Q: The target is the bacterial Fe2+ transport system protein A: MNLSEGNIHGKYCVISMDLAFQTQRRLQALGMTLDTEIEILHKKHNGTLAINLRGTRFALGKNISEHIEVVPCQKK

The starting nanobody, numbered sequentially along its chain, is: QVQLQESGGGLVQAGGSLRLSCAVSGSISGIKRMDWYRQAPGKQRELVASLNKNGEAYYADSVKGRFTITRDNAKNTVYLQMNSLKPEDTAVYYCHAAVRVFGNSPKSIDYWGQGTQVTVSS

Modelled complex:
């Protein structure tokens, strides 16, 4: 599944990213790497996500979040 | 199209090892990611290991340190080395490929192997 399909308050672990090189580098610099936990805090009607990543909150447009492959974090 | 053929499953005692193989053929240049999934009876299919086109691997917590996913580009084959096997690893193991849809679409096409049974006895 991709991150844009996640539920509010869902916790997801990154397994892959298929983004433009510069965008992927920027997300990686913010700490978004493989096995990183992302919590979805809020969804806007246009598909924009507010997320928590390593304690930092920021917004991702759907055009970015739909290219981040995730699975539900196992726990814990 | 992509065709996936799995092999290497079988019966093994706890603490033993197996190596699963997934032979990949067809239009392989579009593959974004290769995965191993497993499904135990009465359970949902779960991701075990993932290998992206950059050679970066993801592992489920239950298999970290015991399983290793690798790729041999010369043979177009993806492997899952399974060490220190436990009875809870008993499942049908599926090879999976996520293939890029034409253009810049975020969507992918999923291709699945037939599955190979791994049974770990105590």
């Amino acid at each position: 599944m991709n991150l844009s399909e996640g539920n509010i308050h869902g916790k997801y672990c990154v397994i892959s990213m298929d983004l433009a090189f510069q965008t992927q580098r920027r997300l990686q610099a913010l700490g978004m790497t493989l096995d990183t936990e992302i919590e979805i805090l809020h969804k806007k009607h246009n598909g924009t996500l507010a997320i928590n990543l390593r304690g930092t909150r920021f917004a991702l447009g759907k055009n970015i979040s739909e290219h981040i492959e995730v699975v539900p974090c196992q726990k814990k | 199209q992509v065709q996936l053929q799995e092999s290497g499953g079988g019966l093994v005692q706890a603490g033993g090892s197996l190596r699963l193989s997934c032979a990949v053929s067809g239009s392989i240049s579009g593959i974004k990611r290769m995965d191993w999934y497993r499904q135990a009876p009465g359970k949902q299919r779960e991701l075990v290991a993932s290998l992206n086109k950059n050679g970066e691997a993801y592992y489920a917590d239950s298999v970290k340190g015991r399983f290793t996913i690798t790729r041999d580009n010369a043979k177009n084959t993806v492997y899952l080395q399974m060490n220190s096997l436990k009875p809870e690893d008993t499942a049908v193991y599926y090879c999976h490929a996520a293939v890029r849809v034409f253009g810049n679409s975020p969507k992918s096409i999923d291709y699945w192997g037939q599955g190979t049974q791994v049974t770990v006895s105590s």

A: All structures and binding effects discussed here are predicted by computation, not measured in a laboratory.

Q: How does the nanobody fare with N54V and Y58M in CDR2, plus P106R in CDR3?

A: This mutant comes out behind the starting design in the prediction. Neither has a reliably modelled position on the target, so contacts cannot explain the difference. The starting design is the current lead.

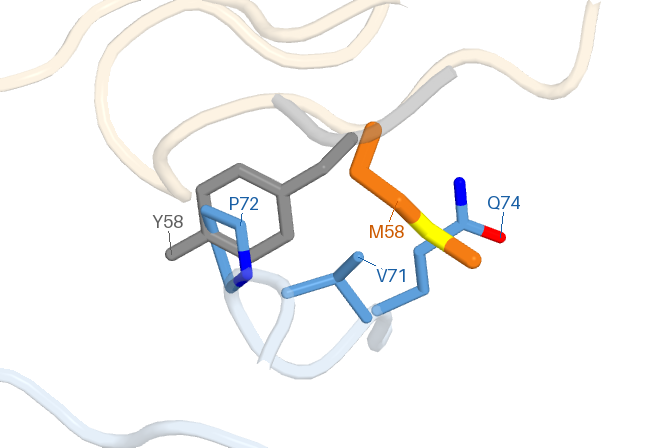
Y58M near target V71, P72 and Q74, with the old binder overlaid on the new pose, the old side chain gray, the new one orange and target residues blue. Only one of the repeated predictions is pictured each time, with dashes for its possible hydrogen bonds; the text counts only contacts that most of the models share.

Q: What about the polar replacements K53Q, Y58N and P106H?

A: They are predicted to be deleterious together. The mutant gives up a positive charge and an aromatic ring in CDR2, and how it would dock remains uncertain.

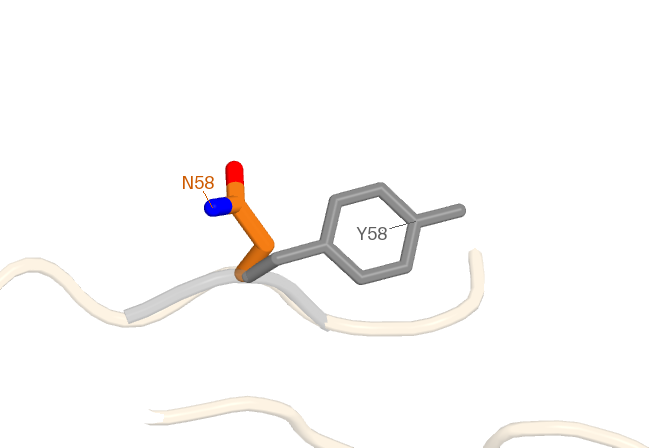
Y58N, with the old binder overlaid on the new pose and no target residue close enough to draw.

Q: Suppose R33H in CDR1 is combined with E56D and Y58V?

A: The prediction puts that behind the current lead. All three side chains get shorter, but without a trustworthy pose the loss cannot be traced to any of them.

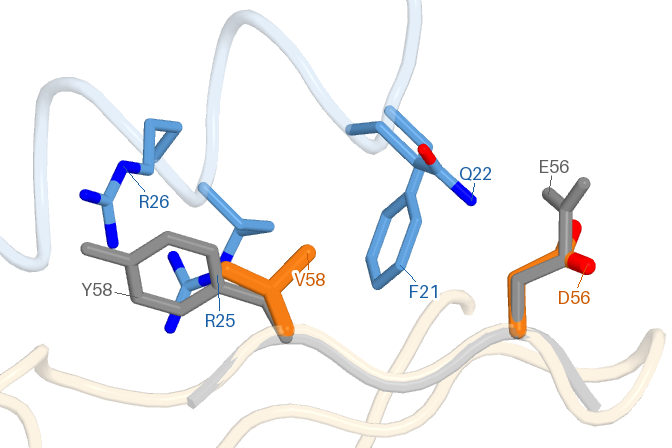
Y58V and E56D with target F21, Q22, R25 and R26, the old binder overlaid on the new pose.

Q: And A57S alone, in CDR2?

A: It is predicted to be neutral. The serine, which adds only a hydroxyl, grazes target L34, where the starting design offers no dependable pose for comparison. The current lead is unchanged.

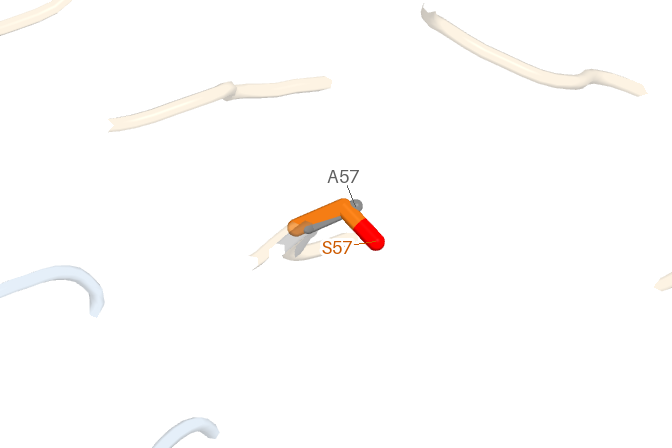
A57S, with no target residue close enough to draw.

Q: What does Y58T do by itself?

A: It comes out behind in the prediction. As the only replacement, it suggests that a small polar side chain serves worse than tyrosine here, though no reliable contacts show why.

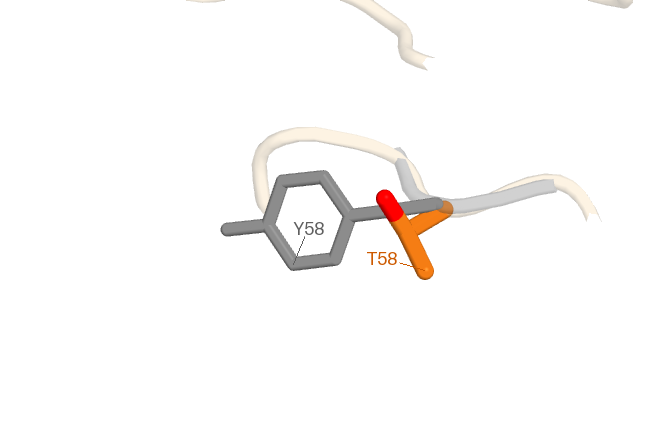
Y58T, with the old binder overlaid on the new pose and no target residue close enough to draw.

Q: How about Y58F, with S105T and P106R in CDR3?

A: The combination is predicted to be deleterious. Phenylalanine keeps the ring and drops the hydroxyl, but the pose stays unresolved, and the CDR3 replacements could equally be responsible.

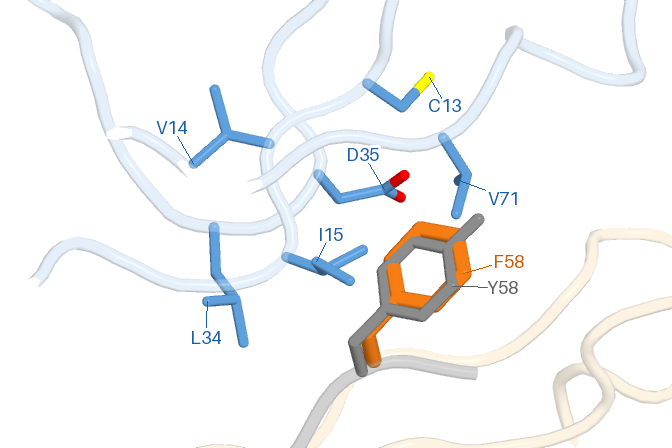
Y58F amid target C13, V14, I15, L34, D35 and V71.

Q: What happens with K53Y, E56L, N104S and P106L?

A: This mutant trails the current lead in the prediction. Exchanging two CDR2 charges for more hydrophobic side chains, alongside the CDR3 changes, yields no credible docking.

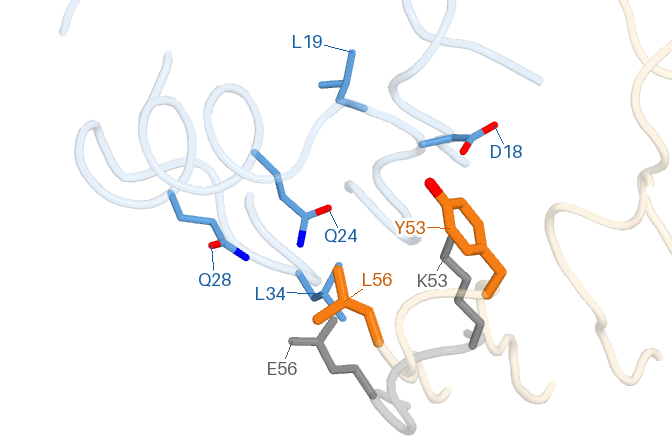
E56L and K53Y with target D18, L19, Q24, Q28 and L34.

Q: And the binder's G30N and M34L in CDR1, with V101L and K107D in CDR3?

A: The predicted effect is deleterious. The set removes a flexible glycine and reverses a charge, but there is no settled interface against which to judge either.

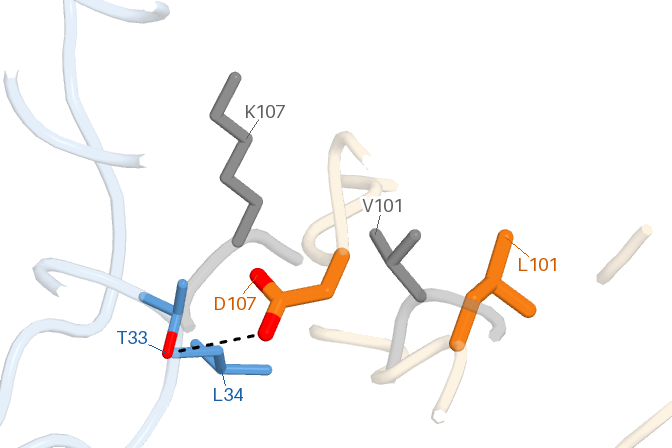
K107D and V101L with target T33 and L34, the old binder overlaid on the new pose.

Q: Where do N52D, Y58K and S105Q land?

A: Behind the current lead, in the prediction. CDR2 gains an acid and a base in place of neutral residues, and the nanobody's placement is still unclear.

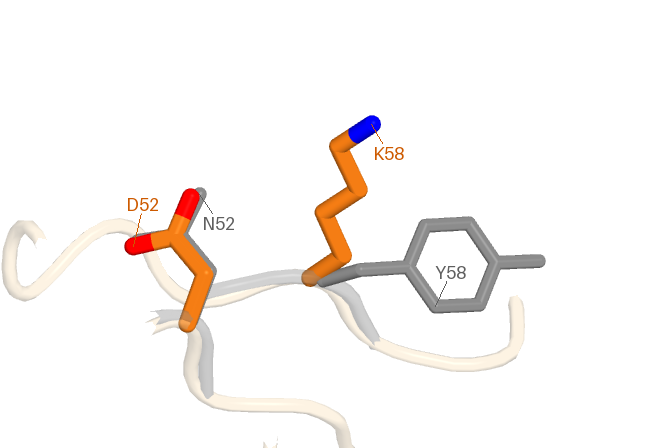
Y58K and N52D, with the old binder overlaid on the new pose and no target residue close enough to draw.

Q: What of R33P, Y58I, N104R and P106V?

A: These are predicted to be deleterious as a group. Proline enters CDR1 and leaves CDR3, which could reshape both loops, but no dependable pose supports an explanation.

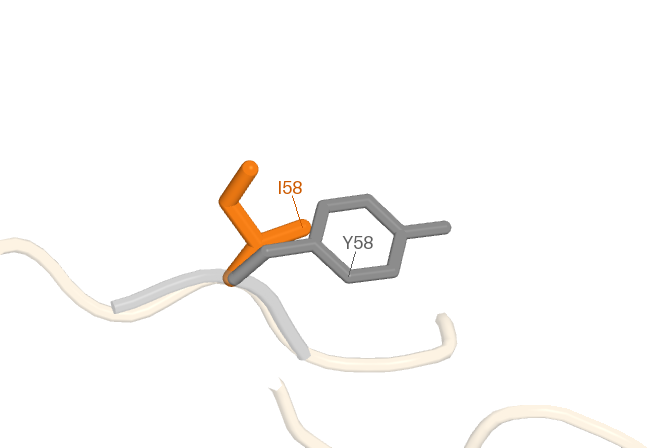
Y58I, with the old binder overlaid on the new pose and no target residue close enough to draw.

Q: How do E56Q and Y58W in CDR2 fare with V101L in CDR3?

A: This mutant comes out ahead in the prediction, and a defined interface appears where there was none. Binder W58 lies against target I15, D35 and V71 and hydrogen-bonds to D35. Binder Q56 rests on target L34, while L101 makes no lasting contact.

Tryptophan plausibly suits this stretch of strand because it pairs a broad nonpolar face with a hydrogen-bond donor. Tyrosine also has a ring and a donor, so size and geometry may matter. Removing the E56 charge could help on an acidic surface too. No replacement is isolated, and all three carry forward in the current lead.

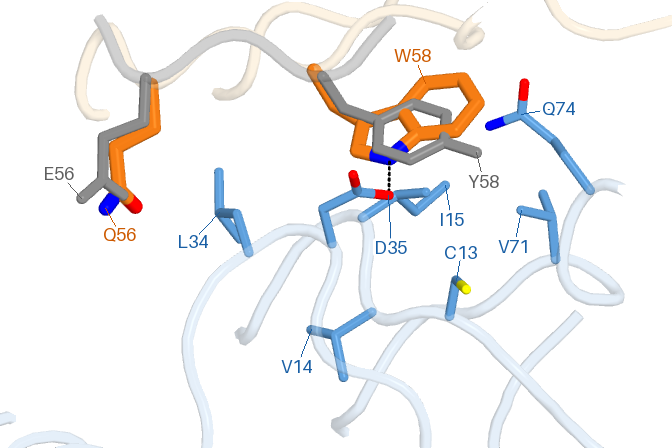
Y58W and E56Q with target C13, V14, I15, L34, D35, V71 and Q74.

Q: What does N54F, in CDR2, do to that design?

A: It is predicted to be strongly beneficial. The asparagine has no steady contact, whereas the phenylalanine brushes target M17, L19 and Q24. A ring may shelter the nonpolar methionine and leucine, although such light contact hardly explains so large a gain. The credit belongs to this single replacement, which joins the current lead.

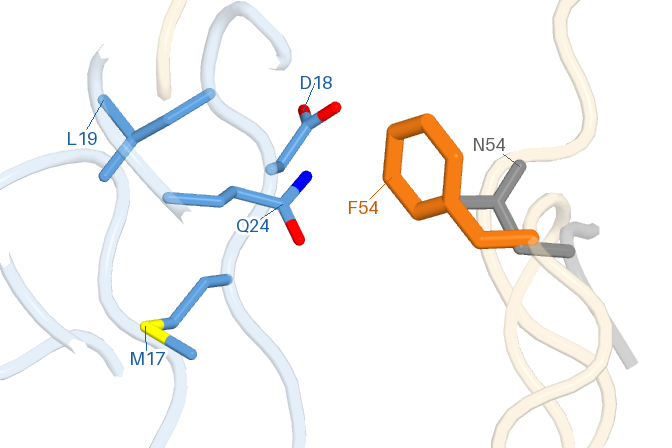
N54F beside target M17, D18, L19 and Q24.

Q: What about R33V in CDR1, S50H and F54V in CDR2, and R100M in CDR3?

A: The mutant falls far behind in the prediction and no longer docks convincingly. In the current lead, binder R33 lies on target I15 and forms a salt bridge with E69, while binder R100 pairs with target D18. Neither valine nor methionine can supply that charge. The F54 ring also goes, and histidine adds bulk where S50 has no steady contact. Losing the arginines is a likely cause, but the effects cannot be separated.

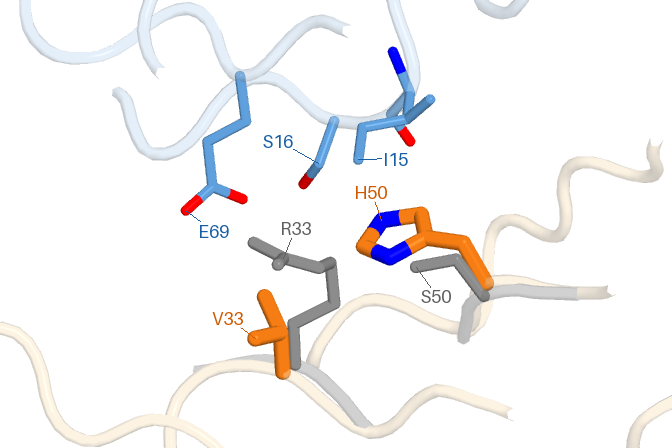
R33V and S50H with target I15, S16 and E69, the mutant overlaid on the earlier design's pose.

Q: And K32N in CDR1, with N104I and P106N in CDR3?

A: That is predicted to be strongly deleterious. Binder K32 has a salt bridge to target E69, while N32 instead touches and hydrogen-bonds to target D18. The backbone hydrogen bond between binder N104 and target H67 disappears with isoleucine. Binder P106 sits against E66 and H67 in a target helix, but N106 keeps only E66.

Elsewhere, binder F54 settles onto target Q24 and binder R33 slips off target I15. The new contacts apparently fail to offset the weaker hold around E69 and H67. The current lead stays.

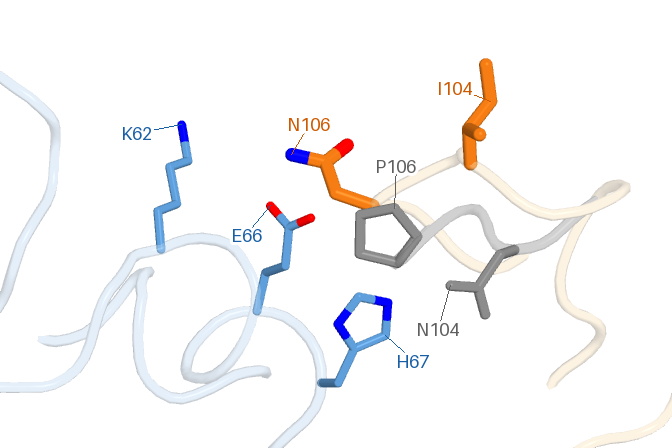
P106N and N104I with target K62, E66 and H67.

Q: How do K53S and A57S in CDR2 do with G103P and N104G in CDR3?

A: Together they are predicted to be beneficial. Binder K53 loses its salt bridge to target D18, and S53 makes no steady contact, but binder K32 now packs against D18. Position 104 trades its backbone hydrogen bond for a light touch on target H67. Position 57 skims target L34 as before, and position 103 has no lasting contact either way.

These contacts do not explain the gain well. Proline followed by glycine often favors a tight turn, so CDR3 may hold a more suitable shape, but that is an inference. All four replacements enter the current lead.

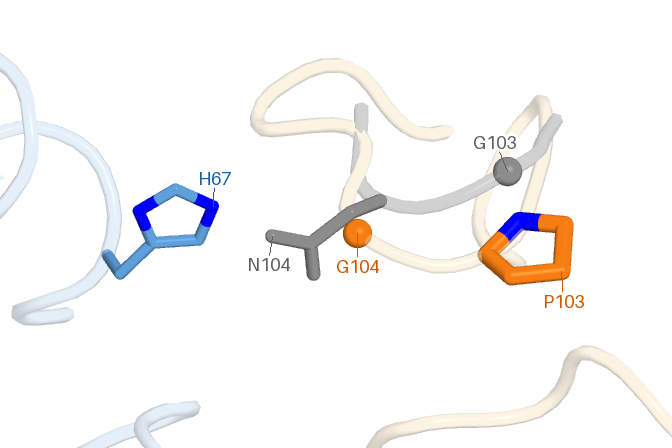
N104G and G103P near target H67.

Q: What does I28T in CDR1 do?

A: It makes no real difference in the prediction. Neither isoleucine nor threonine engages the target steadily, which probably explains the tolerance. The current lead keeps I28.

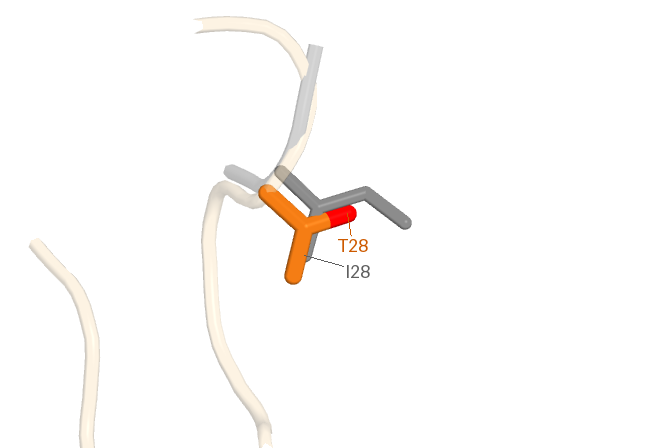
I28T, with no target residue close enough to draw.

Q: Which design is best overall?

A: The one carrying K53S, N54F, E56Q, A57S, Y58W, V101L, G103P and N104G. It comes out far ahead of the start in the prediction, with moderate confidence in its modelled interface.

Its sequence is: QVQLQESGGGLVQAGGSLRLSCAVSGSISGIKRMDWYRQAPGKQRELVASLNSFGQSWYADSVKGRFTITRDNAKNTVYLQMNSLKPEDTAVYYCHAAVRLFPGSPKSIDYWGQGTQVTVSS

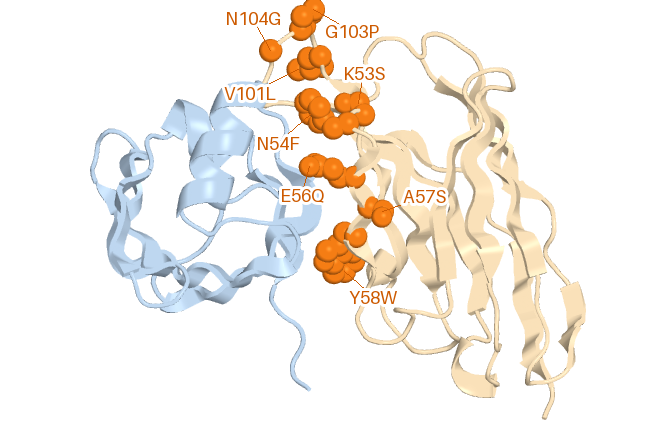
The whole final complex, with the target pale blue, the binder pale orange and side chains that differ from the start as orange spheres.

Q: What does this target want from a binder?

A: The predictions favor positive side chains facing its acids: binder K32 and R33 at target E69, R100 at D18, and framework K64 at D35. They also favor nonpolar cover for target I15, supplied by binder W58, framework L47 and the stem of R33. Tryptophan at 58 additionally reaches target V71 and hydrogen-bonds to D35.

Around this core, the modelled interface uses neutral Q56 against target L34, polar N52 hydrogen-bonding to target S16, and compact P106 against target E66 and H67. Phenylalanine is strongly favored over asparagine at binder position 54, although it is not among the final design's clear contacts.

The predictions argue against threonine at 58 and, with the caution due to combined replacements, against removing the charges at 32, 33 and 100 or the proline at 106. The salt bridge from position 53 appears dispensable. Acids facing the target's acids also look unfavorable: binder D61 remains close to target D35, a possible repulsion that no mutant tests.